Changing an antibody Fv against a MoaD/ThiS family protein

The target is a MoaD/ThiS family protein from Methanohalophilus, one of a group of small sulfur carriers with a ubiquitin-like fold. The site spans several strands, their neighboring loops and a short helix.

Target: MAAKKVRLFANVREKAGTSEIEVNGDTVSEILDEIIAKYPNLEELIFEDGKKLRGYINILINGENIQHIEGTDSTITEKDEVAIFPPVSGG

Starting Fv: VH: QVQLVQSGAEVKKPGASVKVSCKAFGYDFTLYSMHWVRQAPGQGLEWVGWINPRRDIIRYAQKFQGRVTMTRDTSISTAYMELSRLRSDDTAVYYCARDNLDSPSAFESWGQGTMVTVSS VL: DIQMTQSPSSVSASVGDRVTIACQASQYIYYNLNWYQQRPGKAPQLLIYAANYLGSGVPSRFSGSGSGTDFTLTINSLQPEDFATYYCQQSLSLPLTFGGGTKLEIK

The predicted pose of the binder on its target:
Amino acid sequence: MAAKKVRLFANVREKAGTSEIEVNGDTVSEILDEIIAKYPNLEELIFEDGKKLRGYINILINGENIQHIEGTDSTITEKDEVAIFPPVSGG
Amino acid sequence: QVQLVQSGAEVKKPGASVKVSCKAFGYDFTLYSMHWVRQAPGQGLEWVGWINPRRDIIRYAQKFQGRVTMTRDTSISTAYMELSRLRSDDTAVYYCARDNLDSPSAFESWGQGTMVTVSS
Amino acid sequence: DIQMTQSPSSVSASVGDRVTIACQASQYIYYNLNWYQQRPGKAPQLLIYAANYLGSGVPSRFSGSGSGTDFTLTINSLQPEDFATYYCQQSLSLPLTFGGGTKLEIK
């Protein structure tokens, strides 16, 4: 599995301590699992109880919201640019 | 820089079809969705649908279901929107638009627009 | 579908004025709200994304605020080039939907 580049914004970036990370995975679900494994403090920010994405979290593949595609089953290649957008200010 | 160049204006009779093209420059066309938005003269903006490069997922606004087909040809970086059984109220400027990587589902790149006129 | 209601539908103002434009969503959309400027005969141009982030190259006299269902675009110190039509757009769910527009005219 080749690493995928994930950009982090706003309070997700602040809580991770970096604006960009590399994780392995071929789907959004897989990269999220690895993000949480590397940065456990992000779990409560990104997920509700039971591994459901919080409604205010946008995950984008090349600017397209995954809920417009296949949700967390959406596939990701090495060329893709993934972003995690939390709530704007005050998150 | 990202640039979207659309085909020229069309005049059609009711009942005909029109196919508008949108040629993309300055980015990897295979990675980004293409959206289509129309604007009737003196009116607001209306989303028609989009085609996503992931498994060629396509969604249309309900009012266009059955009359619109969106396709792409990645060998020439071109997206197409075809609208059939045209009516006079399909008269509008049709835009292609691409999402920006840094903007949650926002259209930073737009084509110049293609005027489609449907008149008897 | 999520309906977007803009107000006012038109406004007359002078260069140097401060103008606010409102946009209301029929459902909770969090921060998933974009603003566009459209000059006559031109394609729309992105002004604000995610409720309050400035688009690339957009002057700082433009600002966005709001979340949930109520959003505002503010233009401070209007310039001659700002006389145009402004649209909000929700980005939460398909179909993507736009407000009816607000035409800003010179007084």

Every structure here is modelled, and every effect on binding comes from computation rather than experiment. Binder residues carry H: for the heavy chain or L: for the light chain, and target residues have no prefix. Numbering is sequential along each chain.

At the start, the heavy chain faces a largely polar surface that includes N62, E64, E70, K79, D80 and E81. The light chain covers Y56, N58 and F85 through V88, and both chains touch H68. Each variant is built on the current lead, the best design so far.

Binding is first assessed for H:R55H + H:L101V, and the variant is predicted to bind less strongly than the starting design. H:R55 originally forms a salt bridge with E70, while H:L101 rests against N62 and E81. The variant cannot be placed reliably on the target, so contacts do not explain the loss.

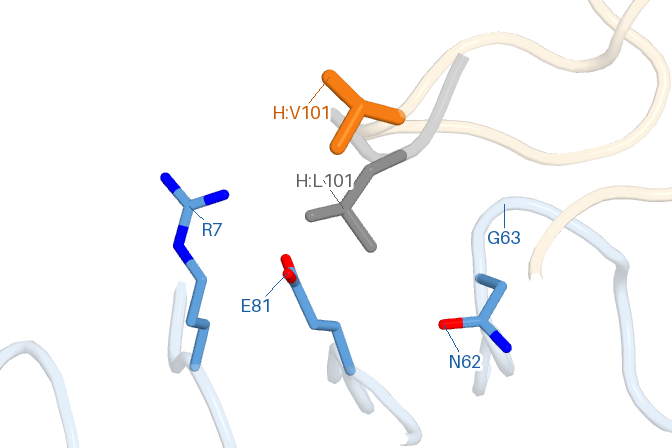
H:L101V is overlaid on the earlier pose near N62 and E81, with the old side chain gray, the new one orange and target residues blue. Throughout, dashed lines are the polar contacts of just the one model drawn; the discussion ignores those that don't recur across predictions.

The H:W50R + H:R55N + H:I57N variant is expected to bind far less tightly than the current lead. The original CDR-H2 residues lie against H68, E70 and I69, respectively. No dependable pose emerges, but replacing tryptophan and isoleucine with polar side chains plausibly removes useful cover from the helix.

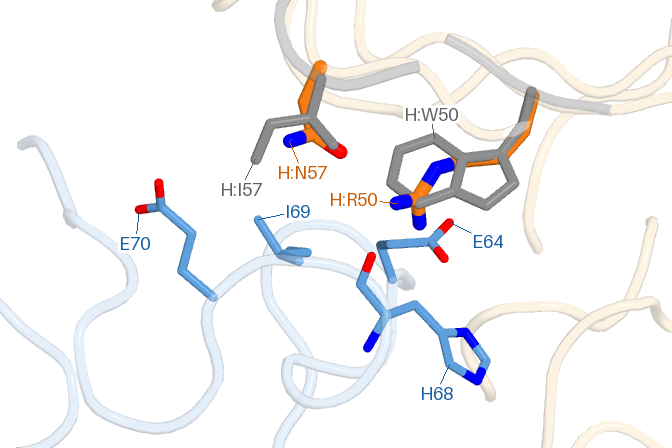
H:W50R + H:I57N is overlaid on the earlier pose beside E64, H68, I69 and E70.

Introduced into the current lead, H:D99T + H:L101V produces a large predicted gain in binding. H:D99, in CDR-H3, holds a negative charge close to that of E64. The neutral threonine instead hydrogen bonds to E64 and the G63 backbone, while H:S33 trades its hydrogen bond to E64 for packing. The shorter H:V101 keeps E81 but loses N62. Relief of charge repulsion is the likeliest explanation, though neither change is tested alone. Both are carried forward.

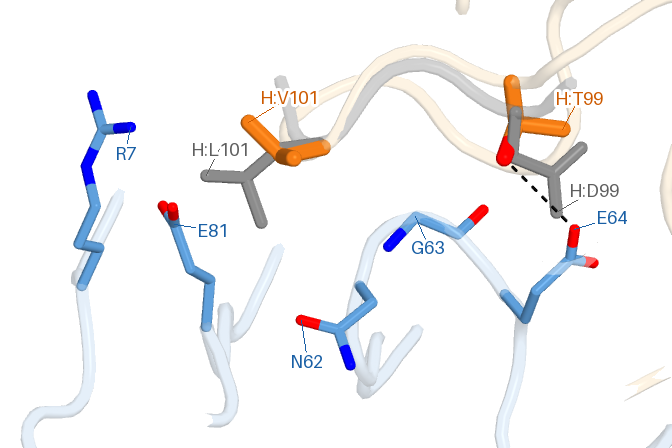
H:D99T + H:L101V is shown with N62, G63, E64 and E81.

Against the current lead, H:V101Y + L:S93N + L:L94P ranks lower for predicted binding. The tyrosine gains a hydrogen bond to R7, but H:D102 loses its salt bridge to that residue and H:T99 its bond to G63. The two CDR-L3 positions meet H68 much as before. The new contact may not repay those lost around it.

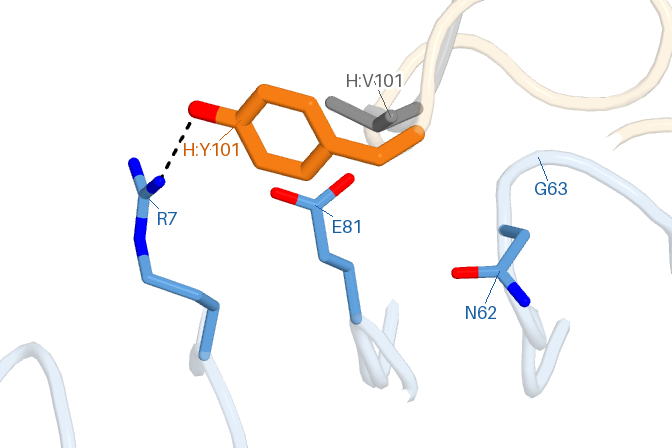
H:V101Y is shown near R7, N62 and E81.

The computed effect of H:L31R + H:H35K + L:Y31V on binding is strongly detrimental. H:R31 and H:K35 form salt bridges with E81 and E64, respectively. However, L:Y31 in CDR-L1 hydrogen bonds to N58 and the backbones of Y56 and F85, and lays its ring against P86 and P87, whereas valine only grazes V88. Two added charge pairs apparently cannot offset the combined losses.

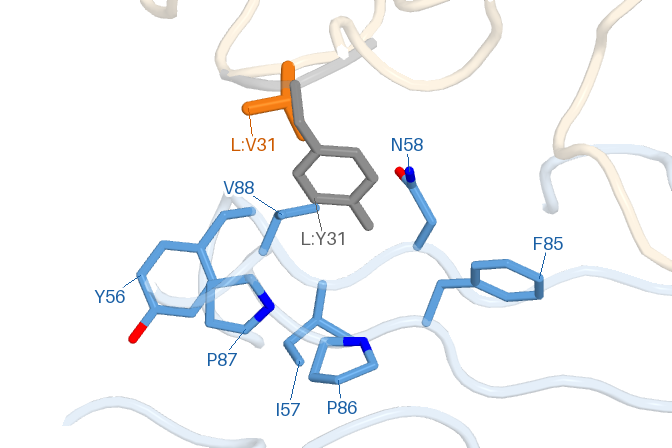
L:Y31V is shown with Y56, N58 and F85 through V88.

When H:V101L + H:D102F is assessed, the variant is predicted to bind about as strongly as the current lead. Leucine regains N62, and phenylalanine exchanges the R7 salt bridge for packing against R7, F9 and A83. This strand surface seems to accept either charge pairing or nonpolar cover. The changes are not kept.

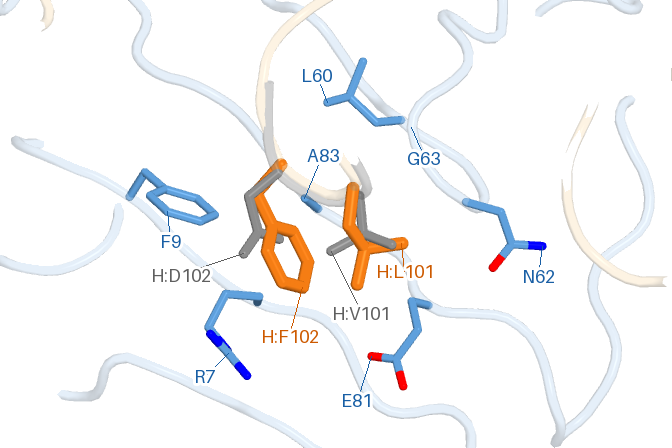
H:V101L + H:D102F is shown with R7, F9, N62, E81 and A83.

The H:P104Y + L:Y53F + L:S93A variant is expected to bind less tightly than the current lead. H:P104 sits against the hydrophobic pair L60 and F85, while the bulkier tyrosine leaves L60 and reaches V88. L:F53 keeps V88 but loses F85, and L:A93 still only brushes H68. Poorer coverage of L60 and F85 may be the cost.

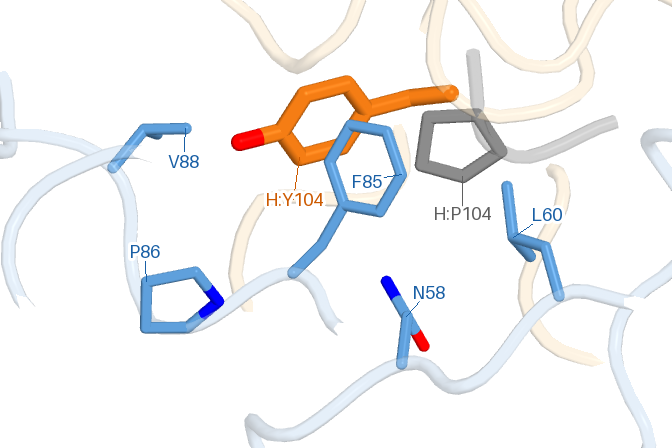
H:P104Y is shown near L60, F85 and V88.

Introducing H:L31I + H:T99V + L:Y31R produces essentially no net change in predicted binding, and the current lead stays. H:I31 preserves leucine's backbone hydrogen bond to N62 and its contact with K79. H:V99 gives up threonine's hydrogen bonds but packs against G63 and E64, suggesting that lacking a negative charge matters most here. L:R31 replaces the tyrosine's network with packing against P87 and a bond to its backbone, so that tyrosine is replaceable in this combination.

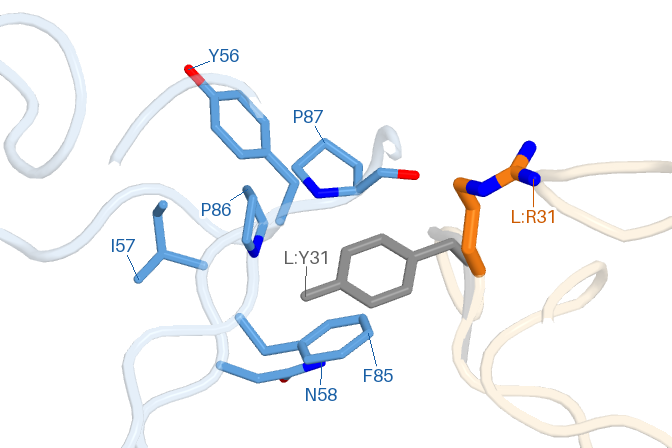
L:Y31R is shown with Y56, N58, F85 and P87.

Compared with the current lead, H:I57S + H:P104L + L:Y31I ranks lower for modelled binding. H:S57 no longer reaches I69, and L:I31 touches P87 and V88 without any of the tyrosine's hydrogen bonds. H:L104 keeps L60 and F85 and adds N58. The lost contacts offer a reason, but the cost cannot be assigned to one change.

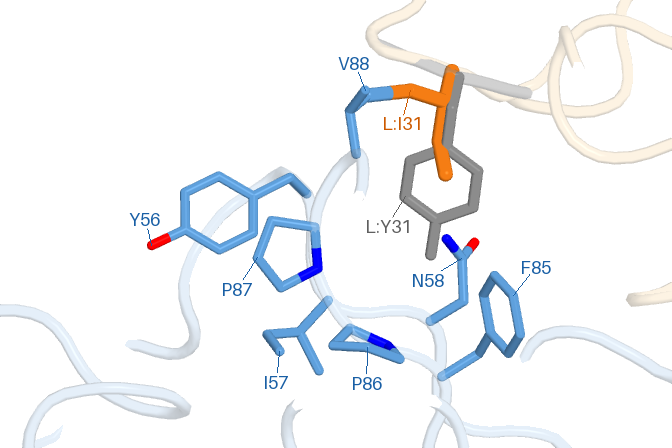
L:Y31I is shown with Y56, N58, P87 and V88.

The predicted effect of H:S103G + L:A50S on binding is unfavorable. H:S103 has no stable contact, and glycine only skims L60 and G63. L:A50 packs against F85, which the more polar serine hardly reaches, and H:P104 loses F85 too. That ring probably prefers a nonpolar neighbor, and glycine may also loosen CDR-H3.

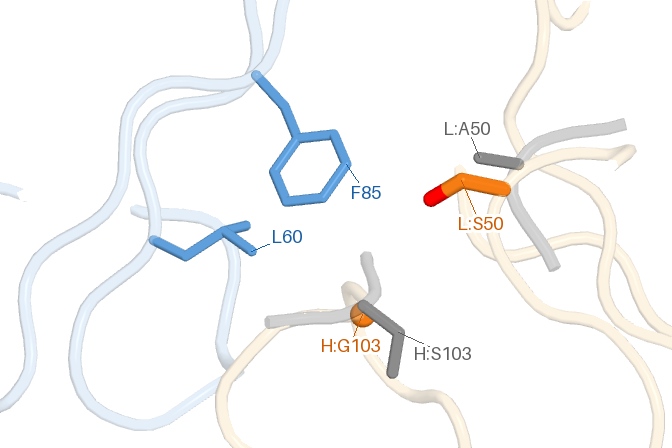
H:S103G + L:A50S is shown beside L60 and F85.

With H:Y32W + H:R54K + L:L94R, the variant is predicted to bind far less strongly than the current lead. H:W32 adds contact with E81, and L:R94 pairs with E64 while keeping H68. H:K54 retains the D80 salt bridge and bonds to T77, but lacks arginine's contacts with I69 and the T75 backbone. Arginine's broader hydrogen-bonding group may fit better, though the contacts do not explain so large a loss.

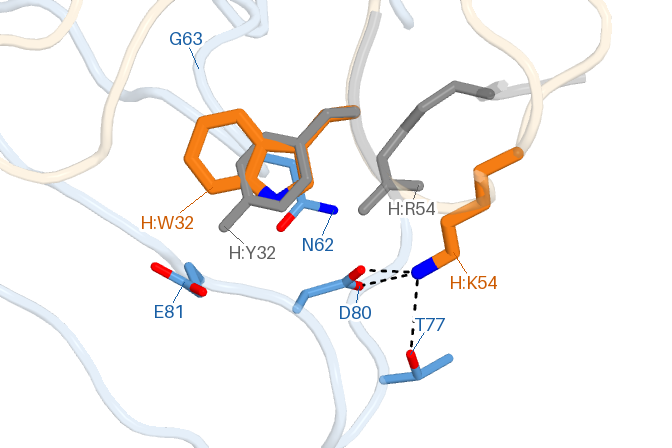
H:Y32W + H:R54K is shown near N62, T77, D80 and E81, with the old binder overlaid on the new pose.

The H:P104L + L:Y30E variant is expected to bind less tightly than the current lead. H:L104 again adds N58, while L:E30 keeps Y56 but loses the tyrosine's contact with G55. CDR-H2 also loses some packing against I69 and E70. Proline may contribute a loop shape that leucine cannot, and glutamate offers less flat surface than tyrosine.

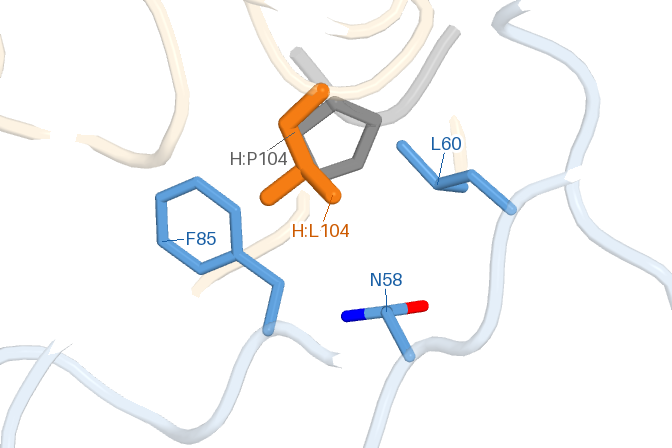
H:P104L is shown with N58, L60 and F85.

Introduced into the current lead, H:R55H + H:V101L + H:F107L produces a predicted gain in binding. H:H55 gives up the E70 salt bridge, settles against I61 and I69, and hydrogen bonds to the T75 backbone. A compact ring with polar atoms plausibly suits this mixed surface. The restored H:L101 touches R7 as well as E81, while H:107 makes no stable target contact before or after. H:R55H also appears in the first variant, which fares worse, so either context matters or the other changes supply the gain. All three are carried forward.

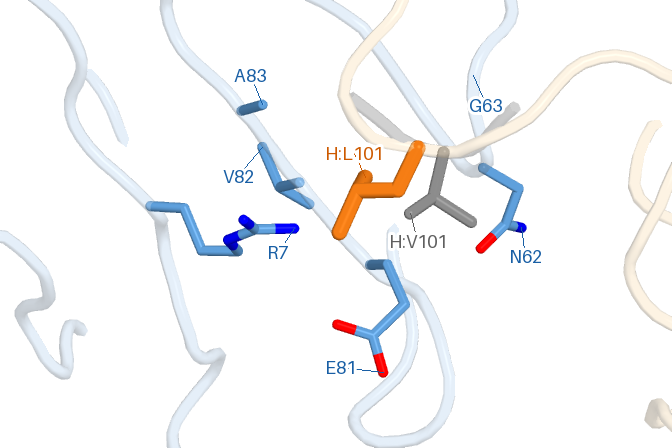
H:V101L is shown with R7, N62, E81 and A83.

Benchmarked against the current lead, H:R59T + L:Y30L ranks lower for predicted binding. H:T59 loses arginine's faint contacts with H68 and I69. L:L30, like glutamate before it, keeps Y56 but not G55, which suggests that an aromatic ring spans this loop better.

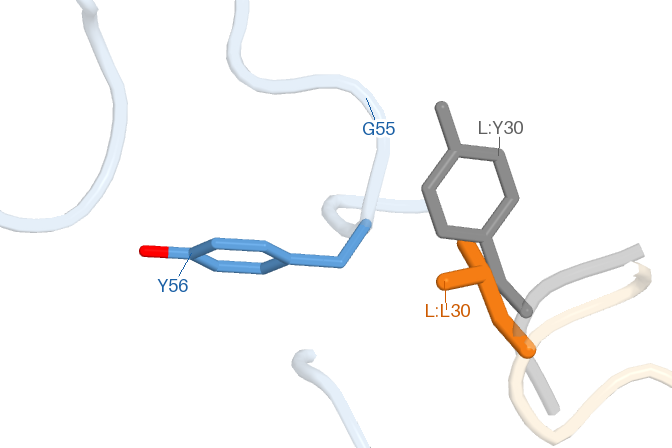
L:Y30L is shown beside G55 and Y56.

The computed effect of H:L31A + H:P104V + L:N32L on binding is strongly detrimental. In the current lead, H:L31 engages N62 and K79, H:P104 covers L60 and F85, and L:N32 hydrogen bonds to N58. A leucine side chain cannot make that bond, but the variant's pose is too uncertain to show what is lost.

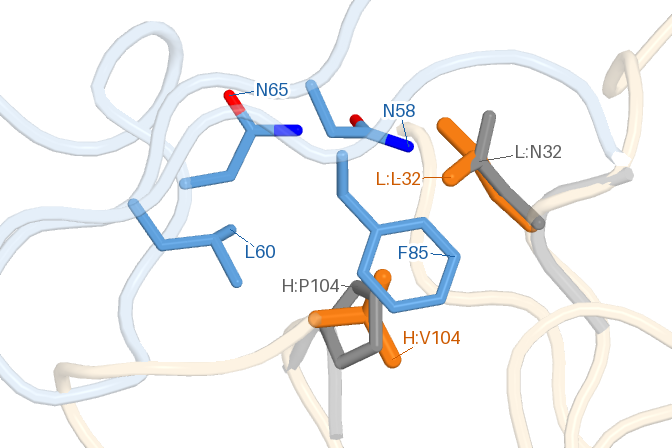
H:P104V + L:N32L is overlaid on the earlier pose near N58, L60, N65 and F85.

Assessed next, H:L31G + H:N52V + L:S91T is predicted to bind far less strongly than the current lead. The binder shifts, and the H:G31 backbone bonds to R7 instead of N62. H:N52 and L:S91 have only glancing contacts to lose, but H:S33 leaves E64 and H:R54 loses its bond to the T75 backbone. The replaced residues may help hold the loops in register.

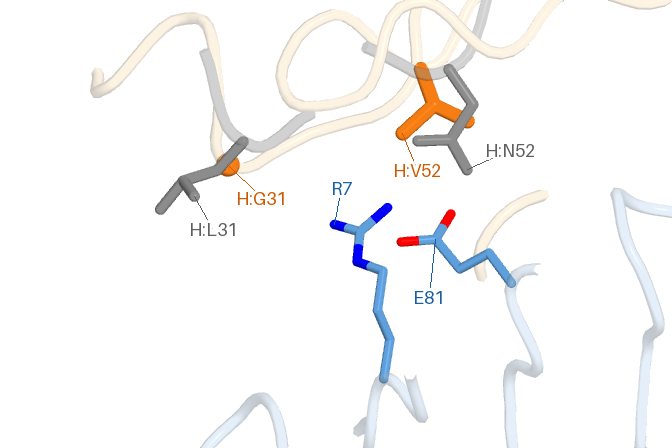
H:L31G + H:N52V is shown near R7 and E81, with the old binder overlaid on the new pose.

The H:L31H + H:N52I + L:N32H variant is expected to bind far less tightly than the current lead. It replaces the residues that meet N62, K79 and N58, along with one that brushes I69. Without a trustworthy pose, the cause remains open.

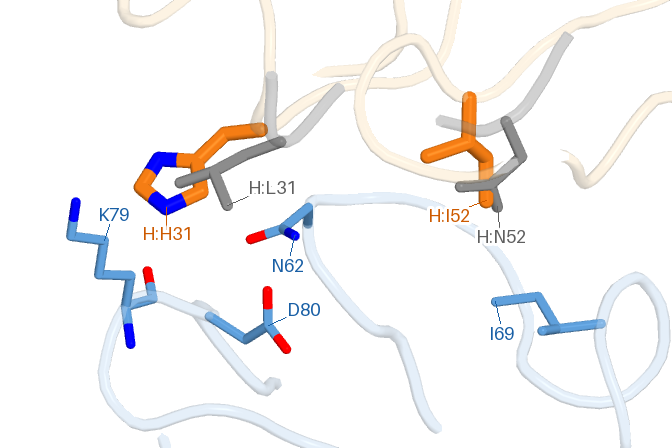
H:L31H + H:N52I is shown with N62, I69, K79 and D80.

Introducing H:L31H + L:N32L produces a large predicted loss in binding. H:H31 makes no lasting contact, leaving both N62 and K79, and L:L32 exchanges the N58 hydrogen bond for packing against L60. H:R54 and H:T99 also lose contacts, suggesting that the disturbance spreads across the interface.

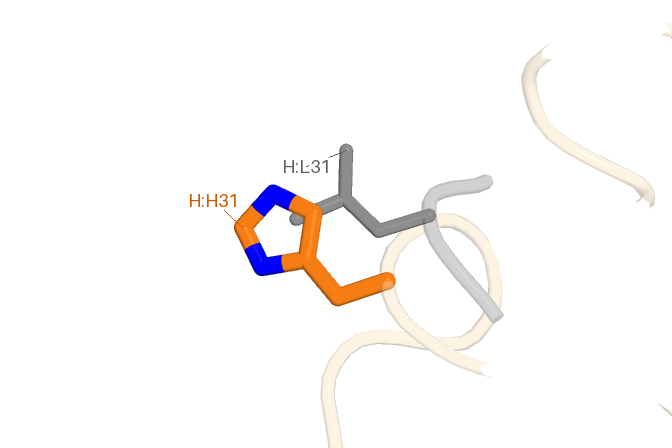
H:L31H is shown with the old binder overlaid on the new pose and no target residue close enough to draw.

The best design overall carries H:R55H + H:D99T + H:F107L, with H:101 back at its original leucine. It is predicted to bind far better than the start, and its interface is modelled with confidence.

Final Fv: VH: QVQLVQSGAEVKKPGASVKVSCKAFGYDFTLYSMHWVRQAPGQGLEWVGWINPRHDIIRYAQKFQGRVTMTRDTSISTAYMELSRLRSDDTAVYYCARTNLDSPSALESWGQGTMVTVSS VL: DIQMTQSPSSVSASVGDRVTIACQASQYIYYNLNWYQQRPGKAPQLLIYAANYLGSGVPSRFSGSGSGTDFTLTINSLQPEDFATYYCQQSLSLPLTFGGGTKLEIK

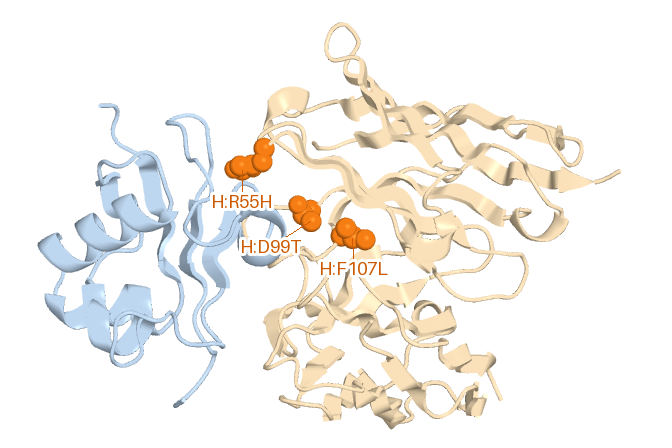
The final complex shows the target in pale blue, the binder in pale orange and the side chains that differ from the start as orange spheres.

For this target, the predictions favor a small, uncharged residue at H:99, beside G63 and E64, and disfavor an acid there. Around H68, I69, T75 and D80, they favor tryptophan at H:50, arginine at H:54, isoleucine at H:57 and, in the final context, histidine at H:55. The hydrophobic patch of L60, F85 and V88 is best served by H:P104, L:A50 and L:Y53. Tyrosines at L:30 and L:31 suit the Y56 loop, although arginine is tolerated at L:31 in one combination.

The predictions also favor leucine or isoleucine at H:31, against K79, and asparagine at L:32 to hydrogen bond with N58. Every variant departing from these two preferences fares far worse, though always with other changes present. They argue against stripping nonpolar cover from I69 or F85, and against adding salt bridges at the expense of existing packing and backbone hydrogen bonds.